Researcher: The binder covers a patch of loops and strands on a MliC family protein from Sphingomonas daechungensis.

The target sequence is MKSTGCILLSVVCIASVGCETAPPPPPAARTVHFTCENGPPLTVVFEGDTATVTPDGGQAIVLPQAPSGSGFSYMTPQNSLRGKGNDVTWTVGRMVPIQCTVAG

The starting design, a 92-residue minibinder, is GEEDDWAEELFPLPEEELTPEDRRLYRRLLRFARRRARFLDRAYRLTLRLYREGSPAARRRARRLYRIQHRIESFMFGIYDRIKERAERRRQ

In silico complex, binder last:
């Protein structure tokens, strides 16, 4: 029976029985509204390593963080949100990227 | 050509992990995307020209063109997402 091995692992961690900490709470979500040149406004929720982009009148699109030399980048092959400071570029597929800035 | 690479870059999926039914649908998606590639490329270039003109009329035309492109792209994304979601469920 394998139960002894499992028990011993738990017992070996006696000093850590209360030390298996709960996962840290997720970082607080931050919501930012953008106005865009030649495109719909965007509502973006930044949380952990994702950005959830909701274009006005559209559905939410979840984007994972991607490497960026300066600023931030979140993308899938289909959509990207790249930016620095208060400015972002929103891209859908092969369409011309639209320039957006934080709304007042 | 370049249109073929474009479609596969936009819609990456390992075909060998798909059911025969979804593999057929995926290939139809890629074919649809390739057939639209020249229109989408011309629409891209026209959009940039309209932005450079900058008049209110040019801006209105650019927004209409954007909506057309967005409908085409969203249609393709919907098909891709369904295939991808089914494949992910099978792996789990």

How do they meet?

Modeller: The binder's second and third helices lie against the target's Val92 to Val96 stretch, while its first helix and the following loop reach target Pro77, Gln78 and Arg94. All structures and outcomes here are computed predictions, plausible but untested.

Researcher: Each trial alters the working design, the best binder so far. Is tyrosine in place of Phe11, in that loop, better, worse or a tie?

Modeller: Better, by prediction, so it carries forward. Phenylalanine only grazes target Gln78, whereas tyrosine rests against it, although binder Phe77 loses target Val92. A hydroxyl-bearing ring may suit that polar neighbour.

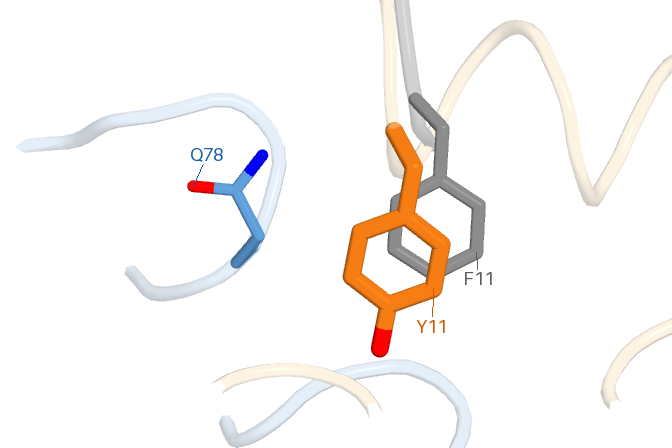
Tyrosine in place of Phe11 near target Gln78, with the old side chain gray, the new one orange and target residues blue. Each close-up shows one of several predicted models, with close polar atoms joined by dashes; the text goes by what most predictions agree on, which may be fewer bonds.

Researcher: Do valine in place of Leu10 and tryptophan in place of Tyr80 give a better predicted binder?

Modeller: No, far worse. Both original residues touch target Gln78, and Leu10 also forms a backbone hydrogen bond with it. The variant has no reliable placement, and either substitution could be responsible.

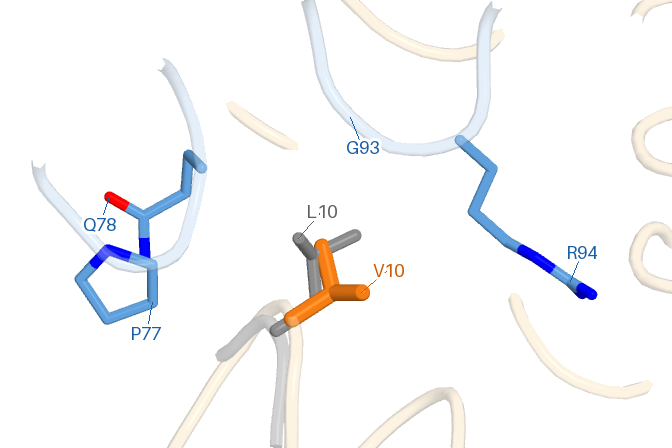
Valine in place of Leu10, overlaid on the earlier pose, near target Gln78 and Gly93.

Researcher: Is methionine in place of Arg63, in the third helix, an upgrade or a downgrade?

Modeller: A large predicted downgrade, leaving the docking uncertain. Arginine merely brushes target Asn38, so its contacts don't explain the loss.

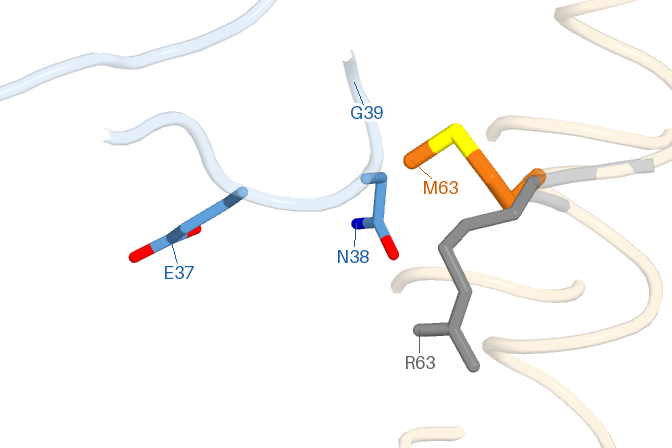
Methionine in place of Arg63, overlaid on the earlier pose, near target Glu37 and Asn38.

Researcher: Does isoleucine in place of Leu10 sort as stronger, weaker or unchanged?

Modeller: Much weaker, as modelled, with no dependable fit to preserve leucine's hold on target Gln78. Isoleucine is equally large but branches beside the backbone, which may sit badly in the first helix.

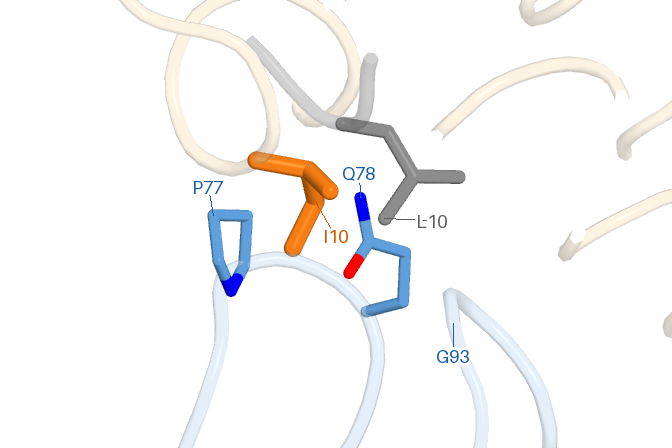
Isoleucine in place of Leu10 near target Pro77, Gln78 and Gly93.

Researcher: Rate phenylalanine in place of Tyr44, in the second helix, for affinity.

Modeller: Most likely strongly negative. Tyrosine lies against target Met95 and Val96, and the variant's position becomes doubtful. Only a hydroxyl is removed, but the contacts don't show why it matters.

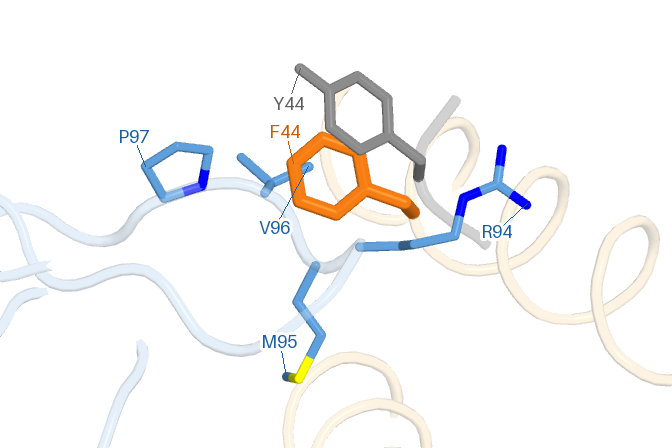
Phenylalanine in place of Tyr44, overlaid on the earlier pose, near target Met95 and Val96.

Researcher: Would aspartate in place of Glu73, in the third helix, improve the binder?

Modeller: Probably not; it looks far worse, with no convincing binding mode. Glutamate spans target Val92, Gly93 and Met95 and hydrogen bonds to the backbone of Arg94. Aspartate keeps the charge but may be too short to reach.

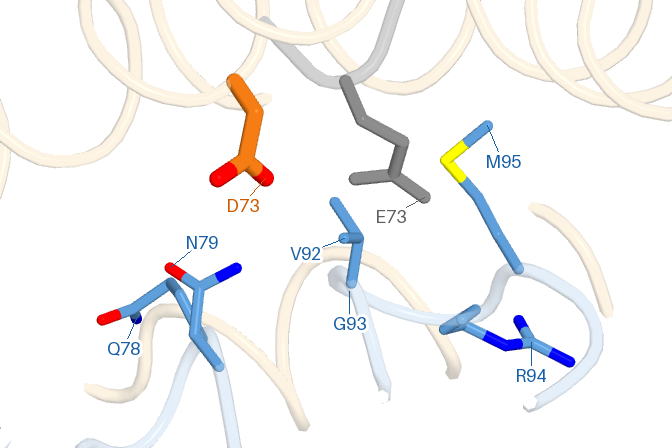
Aspartate in place of Glu73 near target Val92, Gly93, Arg94 and Met95.

Researcher: Better, worse or a tie for isoleucine in place of Leu48, in the second helix?

Modeller: Far worse, in the prediction. Leucine nestles against target Val96, while the variant cannot be placed with confidence. Both are hydrophobic, so shape or helix preference may be the difference.

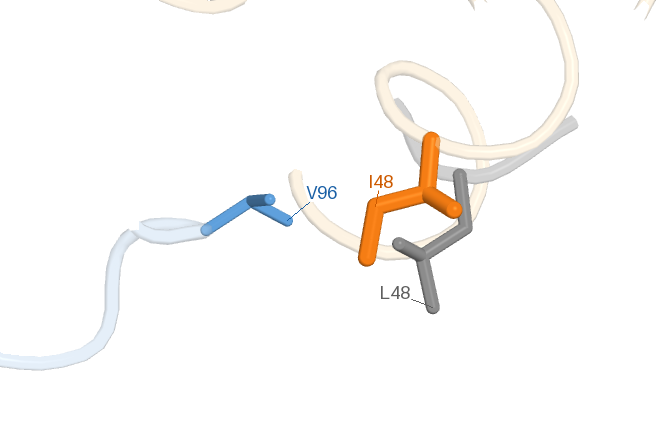
Isoleucine in place of Leu48, overlaid on the earlier pose, near target Val96.

Researcher: Is the binder predicted to improve with tyrosine in place of Trp6 and methionine in place of Leu10?

Modeller: No, it is predicted worse. The smaller ring still meets target Arg94, and methionine keeps its hold on Gln78 while adding Gly93. Binder Phe77 gains target Ile61, but binder Pro12 loses target Pro77. Those shifts don't single out either substitution.

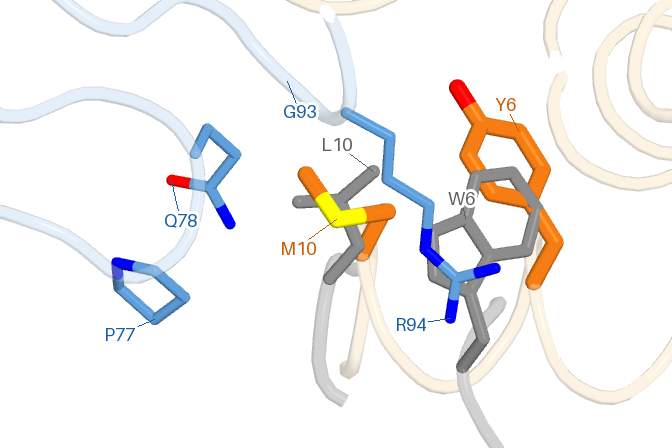
Methionine in place of Leu10 and tyrosine in place of Trp6 near target Gln78, Gly93 and Arg94.

Researcher: Upgrade or downgrade for glycine in place of Ala37, in the second helix?

Modeller: A steep computed downgrade. Alanine scarcely reaches target Arg94, and glycine makes no lasting contact. Farther away, binder Tyr11, Tyr51 and Glu73 lose target Gln78, Val96 and Gly93, respectively. Glycine's flexibility may loosen the helix and disturb the wider interface.

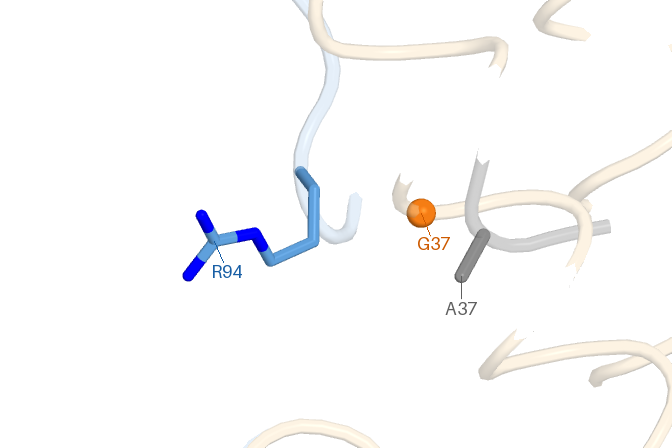
Glycine in place of Ala37 near target Arg94.

Researcher: Stronger, weaker or unchanged with alanine in place of Arg59 and glycine in place of Glu73?

Modeller: Much weaker, by prediction, and without a trustworthy pose. Arg59 only skims target Asn38, whereas glycine removes the side chain that bonds to target Arg94's backbone. That is the likelier cause, though the pairing leaves it open.

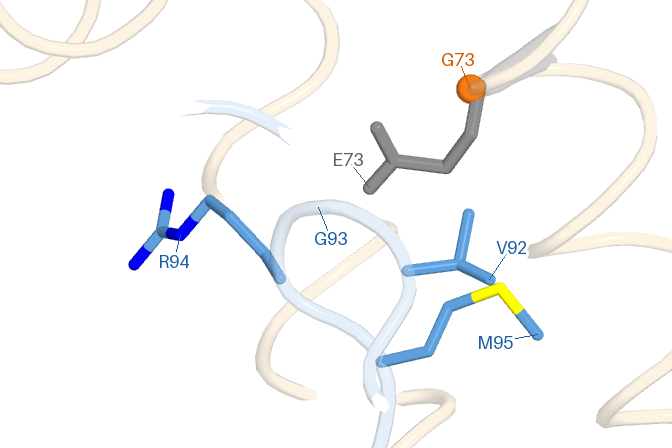
Glycine in place of Glu73, overlaid on the earlier pose, near target Val92 through Met95.

Researcher: Is leucine in place of Tyr51, in the second helix, positive, negative or null for affinity?

Modeller: Positive, most likely, and it joins the working design. Leucine keeps target Asn38 and gives up Val96. Binder Arg63 gains a backbone hydrogen bond with Asn38, and binder Phe77 gains target Gln59 and Ile61. The smaller side chain may let the third helix settle closer.

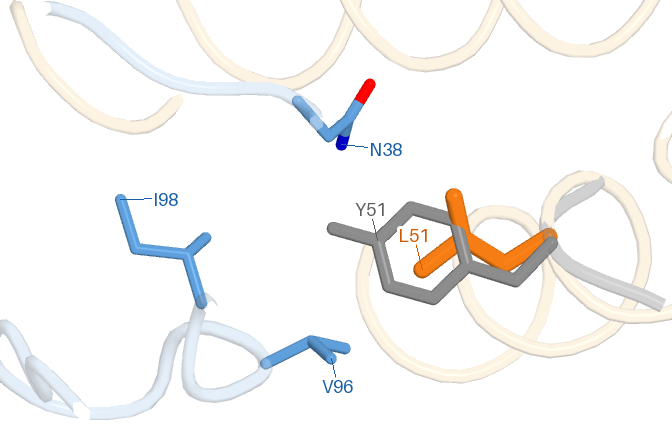
Leucine in place of Tyr51 near target Asn38, Val96 and Ile98.

Researcher: Would tyrosine in place of Leu10 and glutamine in place of Glu73 help?

Modeller: Probably not; the pair looks far worse and has no credible docking. It alters both the residue holding target Gln78 and the one bonded to target Arg94's backbone. Added bulk or altered hydrogen bonding could each be responsible.

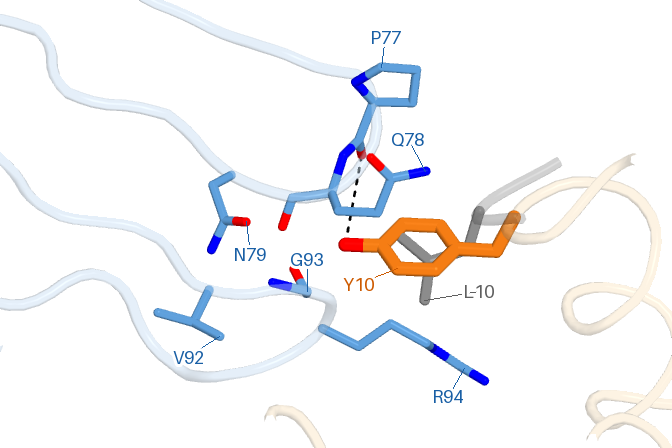
Tyrosine in place of Leu10 near target Pro77, Gln78 and Gly93.

Researcher: How would you tag proline in place of Ala62 with phenylalanine in place of Tyr66?

Modeller: Predicted far worse, with the pose unresolved. Ala62 hardly meets target Asn38, while Tyr66 covers target Gly39, Pro40, Met95 and Ile98. Proline could distort the third helix, but the lost hydroxyl might also matter.

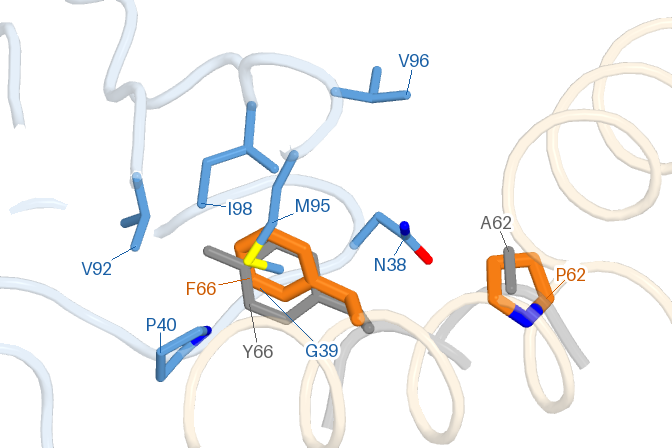
Phenylalanine in place of Tyr66 and proline in place of Ala62, overlaid on the earlier pose, near target Asn38, Pro40 and Met95.

Researcher: Do tyrosine in place of Glu73 and tyrosine in place of Phe77 give a better predicted binder?

Modeller: Yes, predicted better, and both carry forward. Tyr73 retains glutamate's contacts, including the hydrogen bond to target Arg94's backbone, and also leans against that arginine. Tyr77 keeps target Gln59, Ile61 and Gln78. Binder Leu10 loses its packing against Gln78, Arg63 its bond to target Asn38, and His70 its contact with target Met95. Position 73 evidently needs no negative charge, and a broad ring may cover the loop better, but the substitutions share the credit.

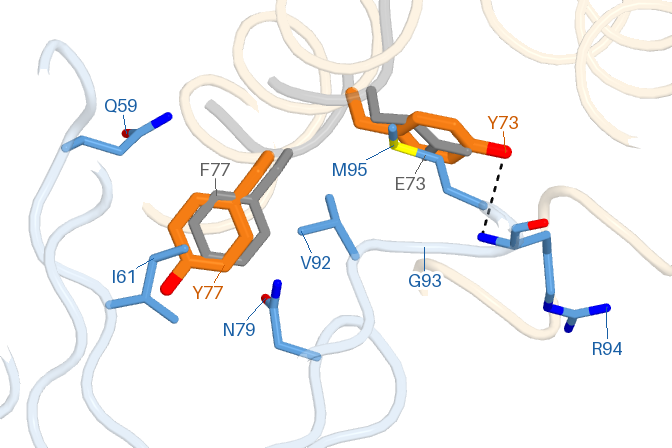
Tyrosines in place of Glu73 and Phe77 near target Gln59, Ile61 and Val92 through Met95.

Researcher: Are leucine in place of Arg63 and threonine in place of Tyr66 an upgrade or a downgrade?

Modeller: A predicted downgrade. Both new residues hydrogen bond with target Asn38, leucine through a backbone bond, and binder His70 regains target Met95. Threonine keeps Met95 but abandons target Gly39, Pro40 and Ile98. The lost ring coverage may outweigh the new bonds, though neither substitution is isolated.

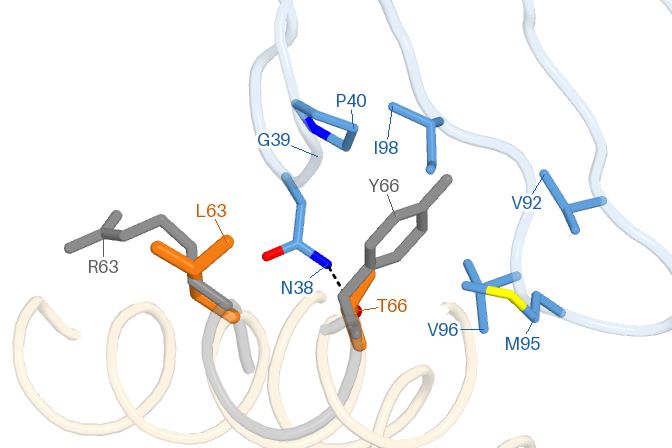
Threonine in place of Tyr66 and leucine in place of Arg63 near target Asn38, Pro40, Met95 and Ile98.

Researcher: Which bin for alanine in place of Leu10: stronger, weaker or unchanged?

Modeller: Weaker, as computed. The backbone hydrogen bond with target Gln78 survives, but alanine falls short of target Gly93, and binder Tyr66 loses target Gly39. Leucine's particular size and shape seem to matter beyond that bond.

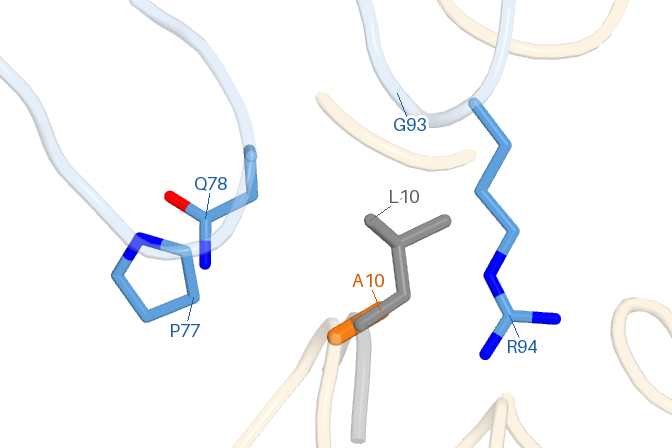
Alanine in place of Leu10 near target Gln78 and Gly93.

Researcher: Which design is best overall?

Modeller: The one carrying Tyr11, Leu51, Tyr73 and Tyr77, which is predicted to be far better than the start and has a confidently modelled interface.

Its sequence is GEEDDWAEELYPLPEEELTPEDRRLYRRLLRFARRRARFLDRAYRLTLRLLREGSPAARRRARRLYRIQHRIYSFMYGIYDRIKERAERRRQ

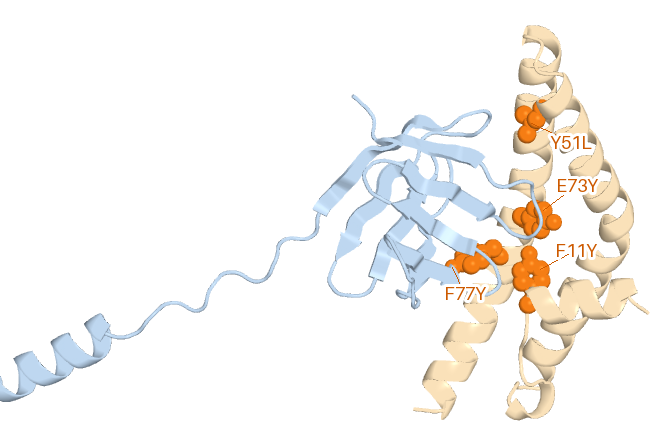
The final complex, with the target pale blue, the binder pale orange and side chains that differ from the start as orange spheres.

Researcher: What does this target want from a binder?

Modeller: The predictions favor aromatic and hydrophobic cover over the target's Val92 to Val96 stretch, supplied by binder Tyr44, Leu48, Tyr66 and Tyr73, with position 73 long enough to hydrogen bond to target Arg94's backbone. That arginine also meets binder Trp6 and forms a salt bridge with binder Glu9. Around target Gln78 they favor binder Leu10 and the rings of Tyr11, Tyr77 and Tyr80, and beside target Asn38 they favor binder Leu51 and Arg63. They disfavor isoleucine at binder positions 10 and 48, short side chains at 10 and 73, removing Tyr44's hydroxyl, and glycine, or possibly proline, within the helices.